The target is cytochrome C from Sphingobium.

Target sequence: MAVAPVLAYAQLAPADAIKARINAYRELGASFKNLNDQLKSGQPAKVMLRHSARQIQSASKAQYGWFPAGSGPATGVKTKAKAAIWSDMALFQSLQKKFESEAGLMAKAVEQGDTSFIRKQAASLGRSCKACHDKFREES

Starting nanobody binder, numbered sequentially along its chain: DVQLQASGGGSVQAGGSLRLSCVASQNIFSFFAMGWYRQVPGSQRERVALIVLSYKIYAGSVEGRFTISRDNAKNSIYLQMNNLKPEDSAVYYCRAYGKLAYWGQGTQVTVSS

The two are predicted to dock like this:
Amino acid sequence: MAVAPVLAYAQLAPADAIKARINAYRELGASFKNLNDQLKSGQPAKVMLRHSARQIQSASKAQYGWFPAGSGPATGVKTKAKAAIWSDMALFQSLQKKFESEAGLMAKAVEQGDTSFIRKQAASLGRSCKACHDKFREES
Amino acid sequence: DVQLQASGGGSVQAGGSLRLSCVASQNIFSFFAMGWYRQVPGSQRERVALIVLSYKIYAGSVEGRFTISRDNAKNSIYLQMNNLKPEDSAVYYCRAYGKLAYWGQGTQVTVSS
């Protein structure tokens, strides 16, 4: 019986993928925190905003390779990724694409927008992160 | 369609250093991971190092001695190999992971005691 088709990516070994994505998400979280901290400062520095936005966009493009088959909770390696990722990969990838789109808009906003517009886009980006977490991350 | 060109191999005495380079034919920003593998005759290729964003993973046998790095502007990754040992002798291959996985041609590293 065929499972719904999804985009296939080359696969890291599952144990390497788990280590890589845990640390990639920590790096992504730090970049997003740095972006928001800079926006809360009295004089947000565009160079610092650009750096954070580029780090976020880089992660948004790399993320599709972080979830190979066999890298879920059944591996015996601790992970907060729900098994639903692999059983509903089409939905998961649709949320990944939304995040990538929002990361691209964030980078564009930093290059072109005033501080108010940049803050609005940062909030939208944050909502895309939450949307994926609410569906596919264990709450423990 | 993607080509990876590895270089920098050679012969050194134990304790010496070498720096391997791998240049991609396209922008490496499009790969979600890159790394170095090595192979001795009669064995499978083994992972030496991987880089994903800024996170680096090493084989236990090389940790503390080898450093992987990436230069996106030059479409390259590197492996700095310090304090080389005879057991590090192998053909070294770079690998890139995108929609497909790609191998470079190998470069021979020979460490004499």

All structures and binding outcomes here are computed predictions, not measurements.

## Design 1

Binder F29, in CDR1, rests against target S58 and K61, while G98, in CDR3, shares a backbone hydrogen bond with target A10. How would mutating F to R at position 29 and G to F at position 98 change the interaction?

Result: It is predicted to strengthen, and this design becomes the baseline. R29 hydrogen-bonds to target S58, and F98 keeps the backbone bond. Binder F32 trades target A10 and L12 for Y9 and Y64. Either mutation could be responsible.

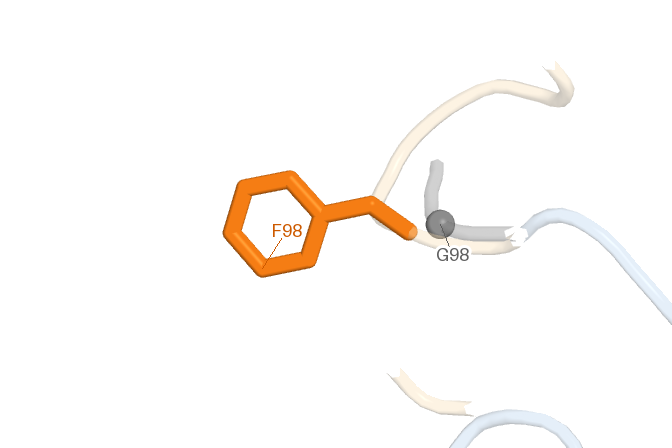
G to F at position 98, old side chain gray and new orange; target residues, blue in other close-ups, are too distant to draw. In every panel, a dashed line is a polar contact in that particular model; the discussion ignores those that don't recur across predictions.

## Design 2

Binder Y55, in CDR2, lies against target K19, A20 and N23, and Y97, in CDR3, against target A10, Q11 and L12. True or false: Y to S at position 55 with Y to V at position 97 would boost affinity.

Result: False; predicted affinity falls sharply, and no reliable binding arrangement emerges. Losing both rings probably removes too much contact surface.

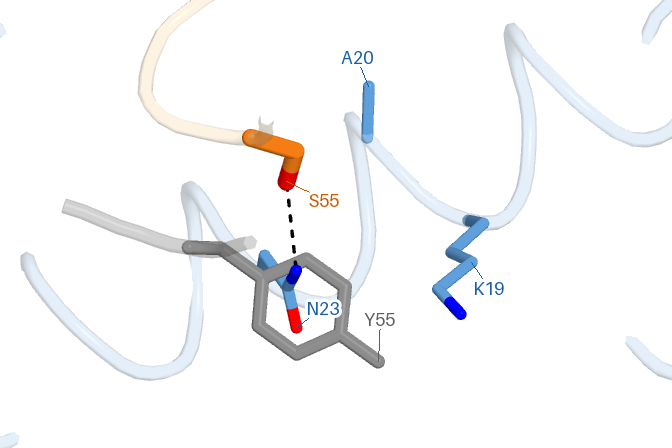
Y to S at position 55, with target K19, A20 and N23.

## Design 3

Binder S54, in CDR2, hydrogen-bonds to target E27, and Y97 covers the target's A10–L12 loop. Does S to P at position 54 with Y to I at position 97 leave affinity intact?

Result: No, predicted affinity drops steeply, and the binder's placement becomes uncertain. Proline cannot donate a hydrogen bond and isoleucine lacks tyrosine's reach, so both may contribute.

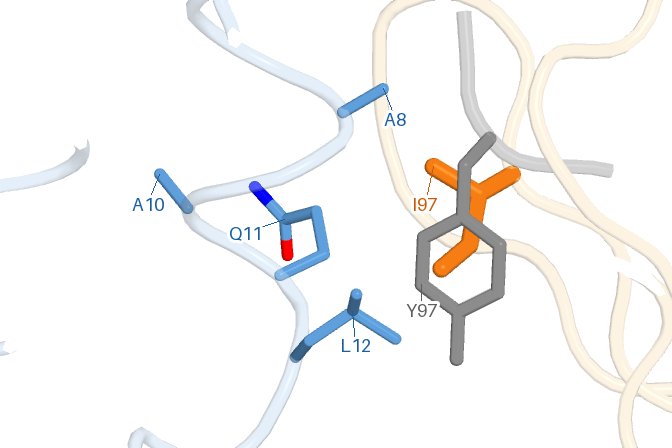
Y to I at position 97, with target A8, A10, Q11 and L12.

## Design 4

Binder Y97 contacts target A10, Q11 and L12, while nearby L100 only grazes A10. How would Y to T at position 97 with L to W at position 100 change the interaction?

Result: It would weaken greatly in the model, with no convincing complex. A larger residue at the periphery apparently cannot make up for the tyrosine, and may itself interfere.

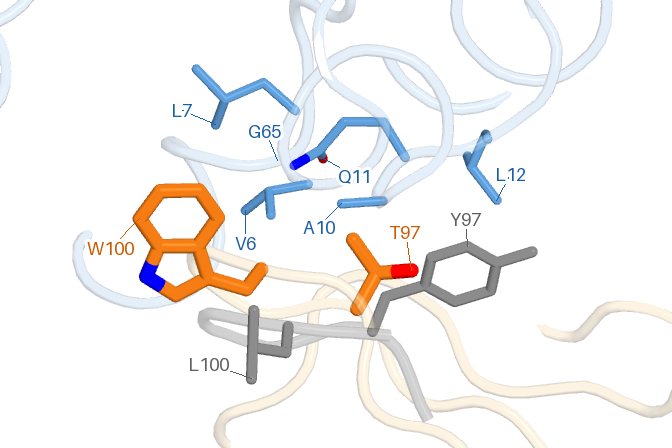
Y to T at position 97 and L to W at position 100, with target V6, L7, A10, Q11, L12 and G65.

## Design 5

Binder L53, in CDR2, nestles among target A24, E27, A59 and W66. True or false: L to N at position 53 would raise affinity.

Result: False; computed affinity is far lower, and the binder finds no dependable position. Asparagine is similar in size but polar, likely a poor match for this largely nonpolar patch.

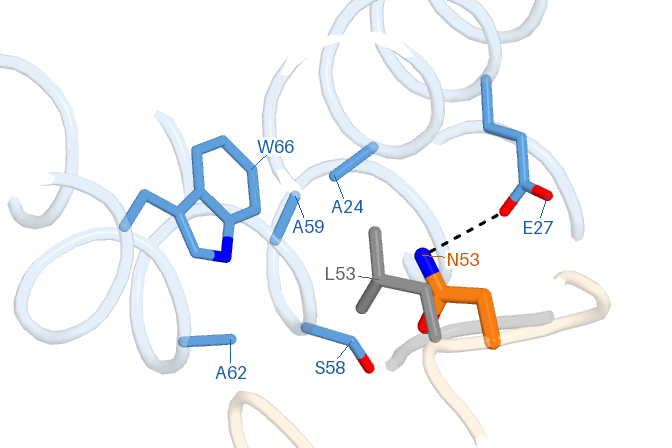
L to N at position 53, with target residues including A24, E27, A59 and W66.

## Design 6

Binder F32, in CDR1, touches target Y9, A62, Y64 and G65, and Y55 meets target K19, A20 and N23. Does affinity survive F to S at position 32 with Y to D at position 55?

Result: No, the predicted loss is large. Two aromatic surfaces disappear together, and without a trustworthy structure their effects cannot be separated here.

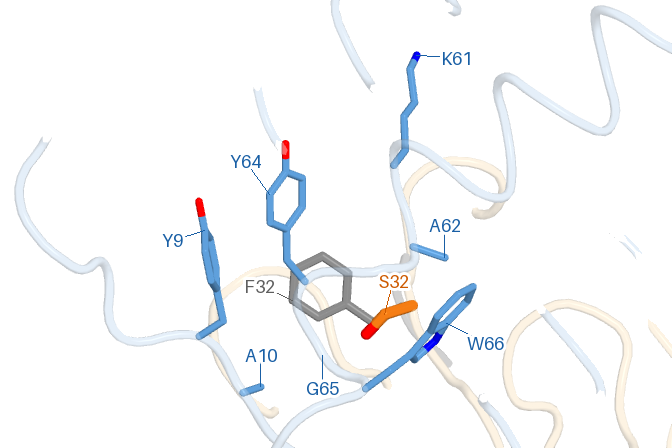
F to S at position 32, overlaid on the baseline's pose, with target residues including Y9, A62, Y64 and G65.

## Design 7

Binder F32 meets target Y9, A62, Y64 and G65. Binder K99, in CDR3, touches target Y9 and shares a backbone hydrogen bond with A10. What would F to Y at position 32 with K to R at position 99 do to the interaction?

Result: It is expected to weaken. Y32 adds target K61 to the old contacts, while R99 keeps the backbone bond but loses Y9. That loss or the added hydroxyl could be the cost.

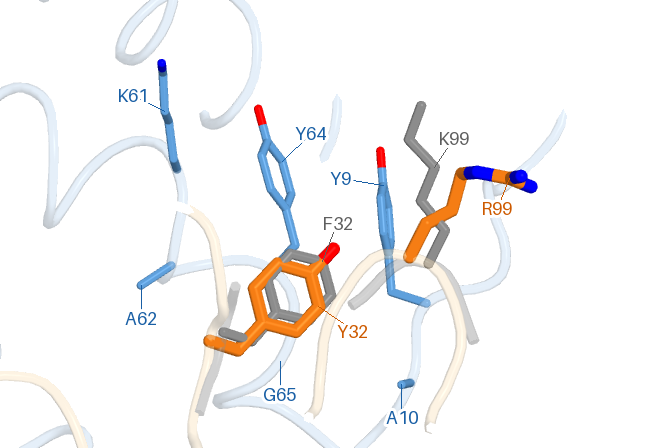
F to Y at position 32 and K to R at position 99, with target Y9, A10, K61, A62, Y64 and G65.

## Design 8

Binder R29 hydrogen-bonds to target S58, and Y97 rests on target A10, Q11 and L12. True or false: R to V at position 29 with Y to V at position 97 would improve affinity.

Result: False; modelled affinity goes far down. The binder shifts, V29 touches S58 without a hydrogen bond, and V97 only brushes target A8, Q11 and L12. Valine seems too short to cover this patch, though the lost bond may also matter.

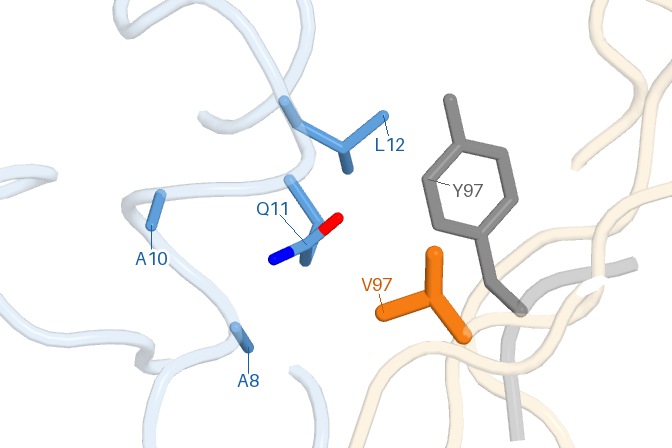
Y to V at position 97, with target A8, A10, Q11 and L12.

## Design 9

Binder Y55 lies along the target helix carrying K19, A20 and N23. Does Y to A at position 55 preserve affinity?

Result: No, predicted affinity plunges, and no credible complex emerges. Alanine probably offers this helix too little, having neither a broad face nor a side-chain hydrogen-bonding group.

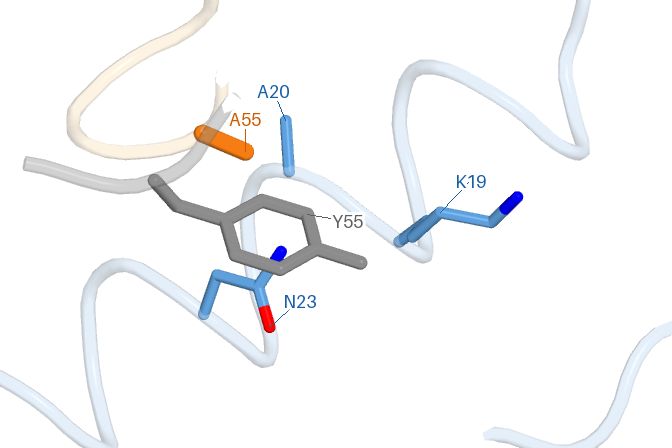
Y to A at position 55, with target K19, A20 and N23.

## Design 10

Binder S30, in CDR1, just skims target K61. How would S to T at position 30 change the interaction?

Result: Predicted binding stays about level, so the mutation is not kept. T30 sits more firmly against K61, but this contact appears to add little.

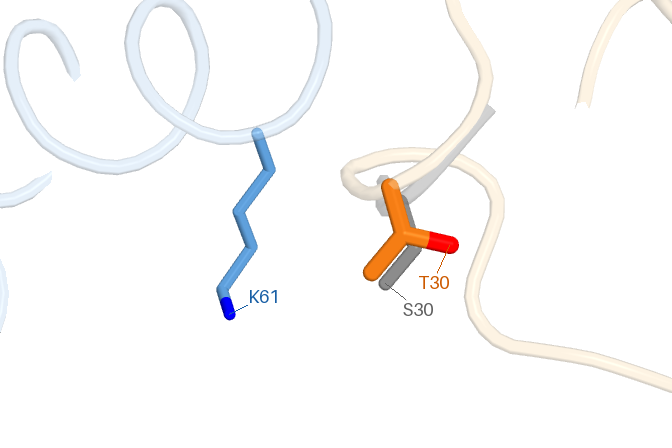
S to T at position 30, with target K61.

## Design 11

Binder F32 sits against target Y9, A62, Y64 and G65. True or false: F to L at position 32 would boost affinity.

Result: False; computed affinity goes down. L32 exchanges target Y9 for A10, and binder K99 also loses Y9. Leucine may fit this surface less well than the flat ring.

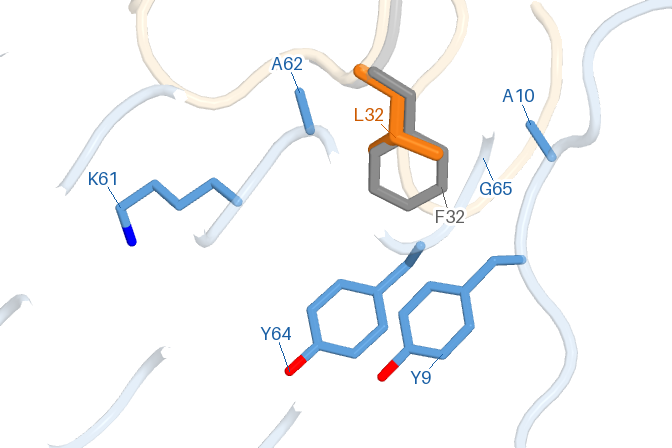
F to L at position 32, with target Y9, A10, K61, A62, Y64 and G65.

## Design 12

Binder I57, in CDR2, leans on target D16. Does I to R at position 57 leave affinity intact?

Result: No, predicted affinity drops heavily, leaving the binding geometry unclear. Arginine could in principle pair with D16, but binder R47 makes that salt bridge in the starting design. A second arginine may be crowded, or repelled by target K19.

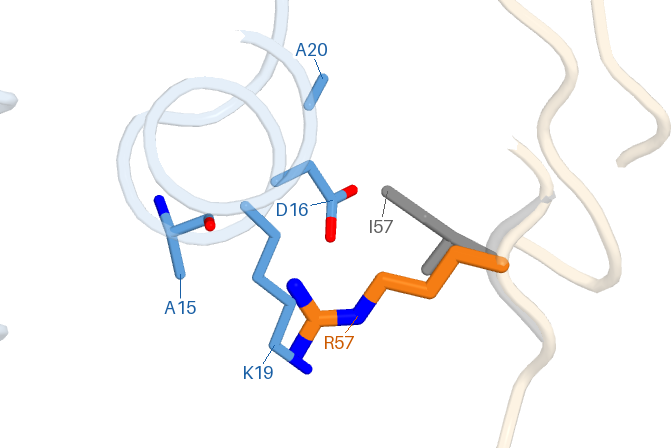
I to R at position 57, overlaid on the baseline's pose, with target A15, D16, K19 and A20.

## Design 13

Binder F32 contacts target Y9, A62, Y64 and G65, and Y55 contacts target K19, A20 and N23. How would F to W at position 32 with Y to T at position 55 affect binding?

Result: Little change is predicted, and the baseline stays. W32 touches target L12, A62 and G65, T55 hydrogen-bonds to target N23, and neighbouring CDR2 contacts rearrange. The new bond may offset the lost ring, although the tryptophan could also be compensating.

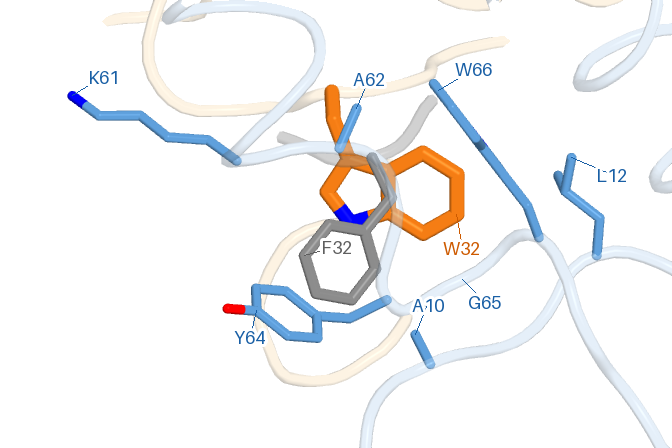
F to W at position 32, with target residues including L12, A62 and G65.

## Design 14

Binder F32 spans target Y9, A62, Y64 and G65. True or false: F to A at position 32 would increase affinity.

Result: True, predicted affinity goes up, and this design becomes the baseline. A32 keeps target G65 and gains a backbone hydrogen bond to W66, while binder Y55 loses target A20. Removing the ring may let the backbone approach more closely.

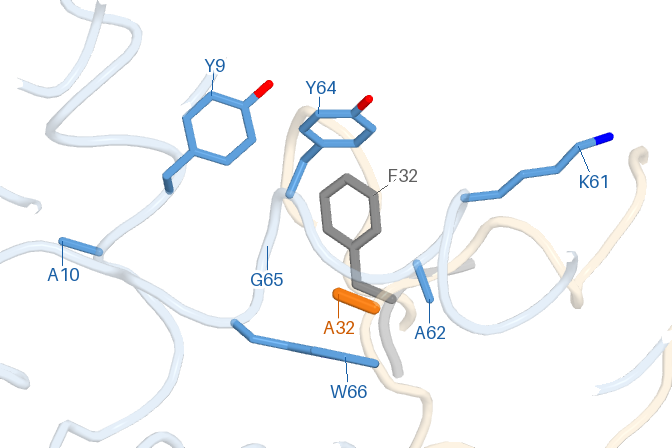
F to A at position 32, with target residues including Y9, A62, G65 and W66.

## Design 15

Binder S30 now lightly brushes target K61 and A62. Does S to T at position 30 leave this baseline's affinity intact?

Result: Yes, modelled affinity is about the same. T30 again settles against K61 with no evident benefit and is not carried forward.

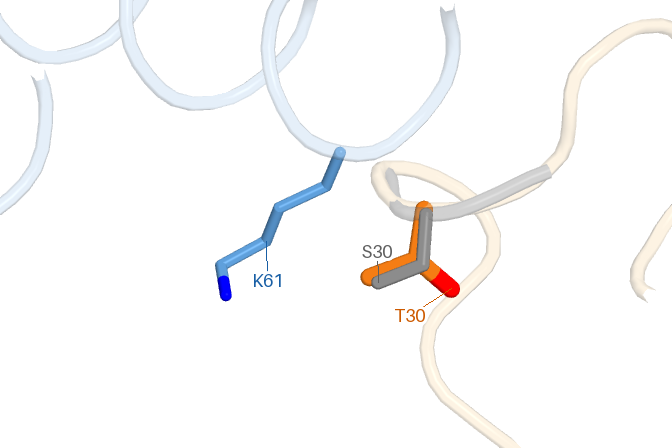
S to T at position 30, beside target K61.

## Design 16

Binder L53 fits among target A24, E27, A59 and W66. How would L to W at position 53 change the interaction?

Result: It is predicted to weaken. W53 gains target S58 but loses A24 and W66, and binder S54 loses its backbone hydrogen bond to E27. Binder S30 and Y55 pick up contacts with target K61 and A20, respectively, but the ring seems too bulky for leucine's niche.

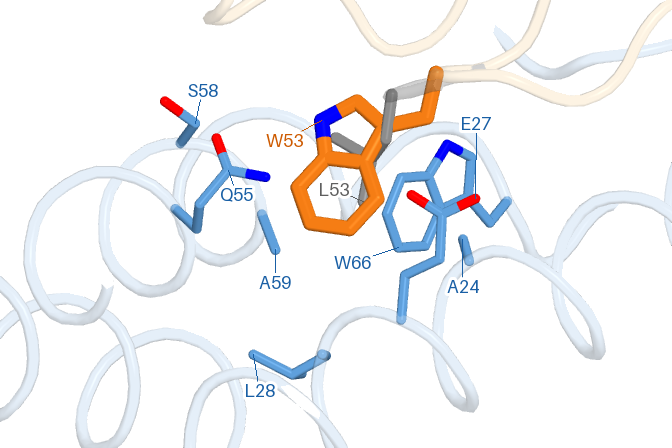
L to W at position 53, with target residues including A24, E27, S58, A59 and W66.

## Design 17

Binder L53 touches target A24, E27, A59 and W66, while A101, in CDR3, has no consistent target contact. True or false: L to V at position 53 with A to L at position 101 would boost affinity.

Result: False; expected affinity falls greatly, and the binder cannot be placed reliably. Valine may underfill the niche, though an indirect effect of L101 is possible.

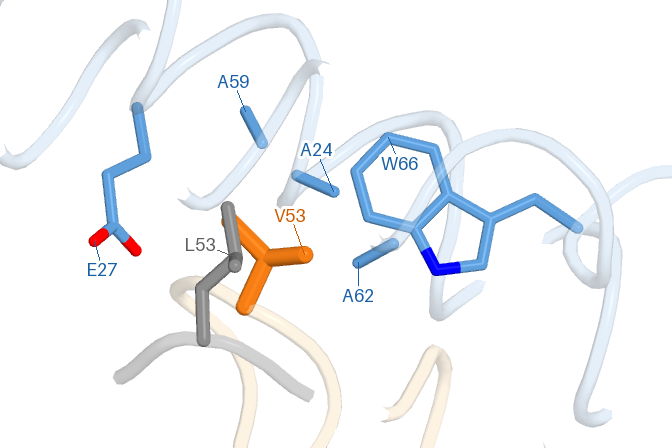
L to V at position 53, overlaid on the baseline's pose, with target A24, E27, A59, A62 and W66.

## Design 18

Binder Y55 now rests on target K19 and N23. Does Y to D at position 55 preserve affinity?

Result: No, predicted affinity drops sharply, with no well-defined complex. Any attraction to K19 apparently fails to repay the lost packing and the cost of stripping water from aspartate.

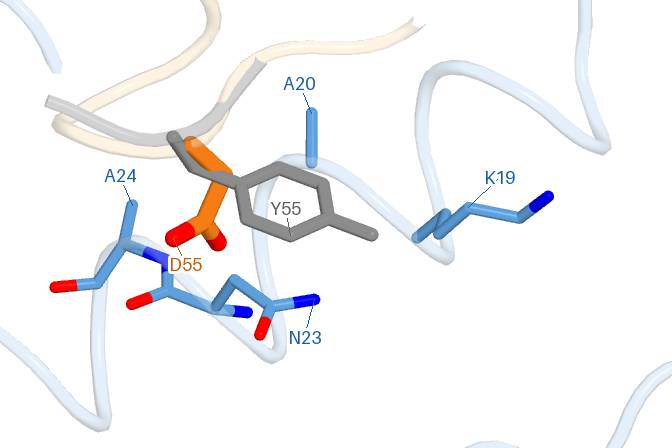
Y to D at position 55, with target K19, A20, N23 and A24.

## What does this target want from a binder?

Design 14 is the best overall, carrying F to R at position 29, F to A at position 32 and G to F at position 98. Its predicted binding is far better than the starting design's, with moderate confidence in the modelled interface.

Final sequence: DVQLQASGGGSVQAGGSLRLSCVASQNIRSFAAMGWYRQVPGSQRERVALIVLSYKIYAGSVEGRFTISRDNAKNSIYLQMNNLKPEDSAVYYCRAYFKLAYWGQGTQVTVSS

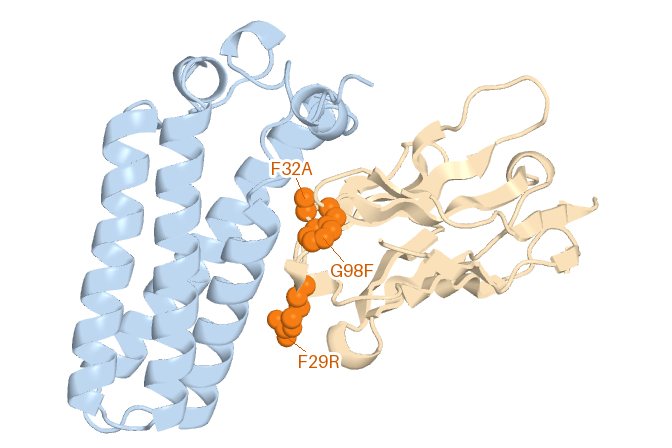
The whole final complex, target pale blue and binder pale orange, with side chains that differ from the start as orange spheres.

The predictions favor a nonpolar CDR2 core with polar partners around it. Binder L50 meets target L12 and D16, V52 meets target A20 and W66, and L53 fills the niche beside them. Leucine suits position 53 better than polar asparagine or bulky tryptophan. Binder R47 forms a salt bridge with target D16, and S54 hydrogen-bonds to target E27.

They also favor keeping binder Y55 against target K19 and N23, although threonine is tolerated alongside W32. Binder Y97, against target Q11 and L12, looks worth keeping too: every design replacing it fares far worse, though each carries a second mutation.

At position 32, the predictions prefer small alanine, with its backbone hydrogen bond to target W66. Binder R29 and F98 are supported only as a pair, and R29 hydrogen-bonds to target S58 despite lying near the like charge of target R54. The predictions argue against alanine or aspartate at position 55 and arginine at position 57: a nearby opposite charge on the target is not reason enough to give up a well-packed side chain.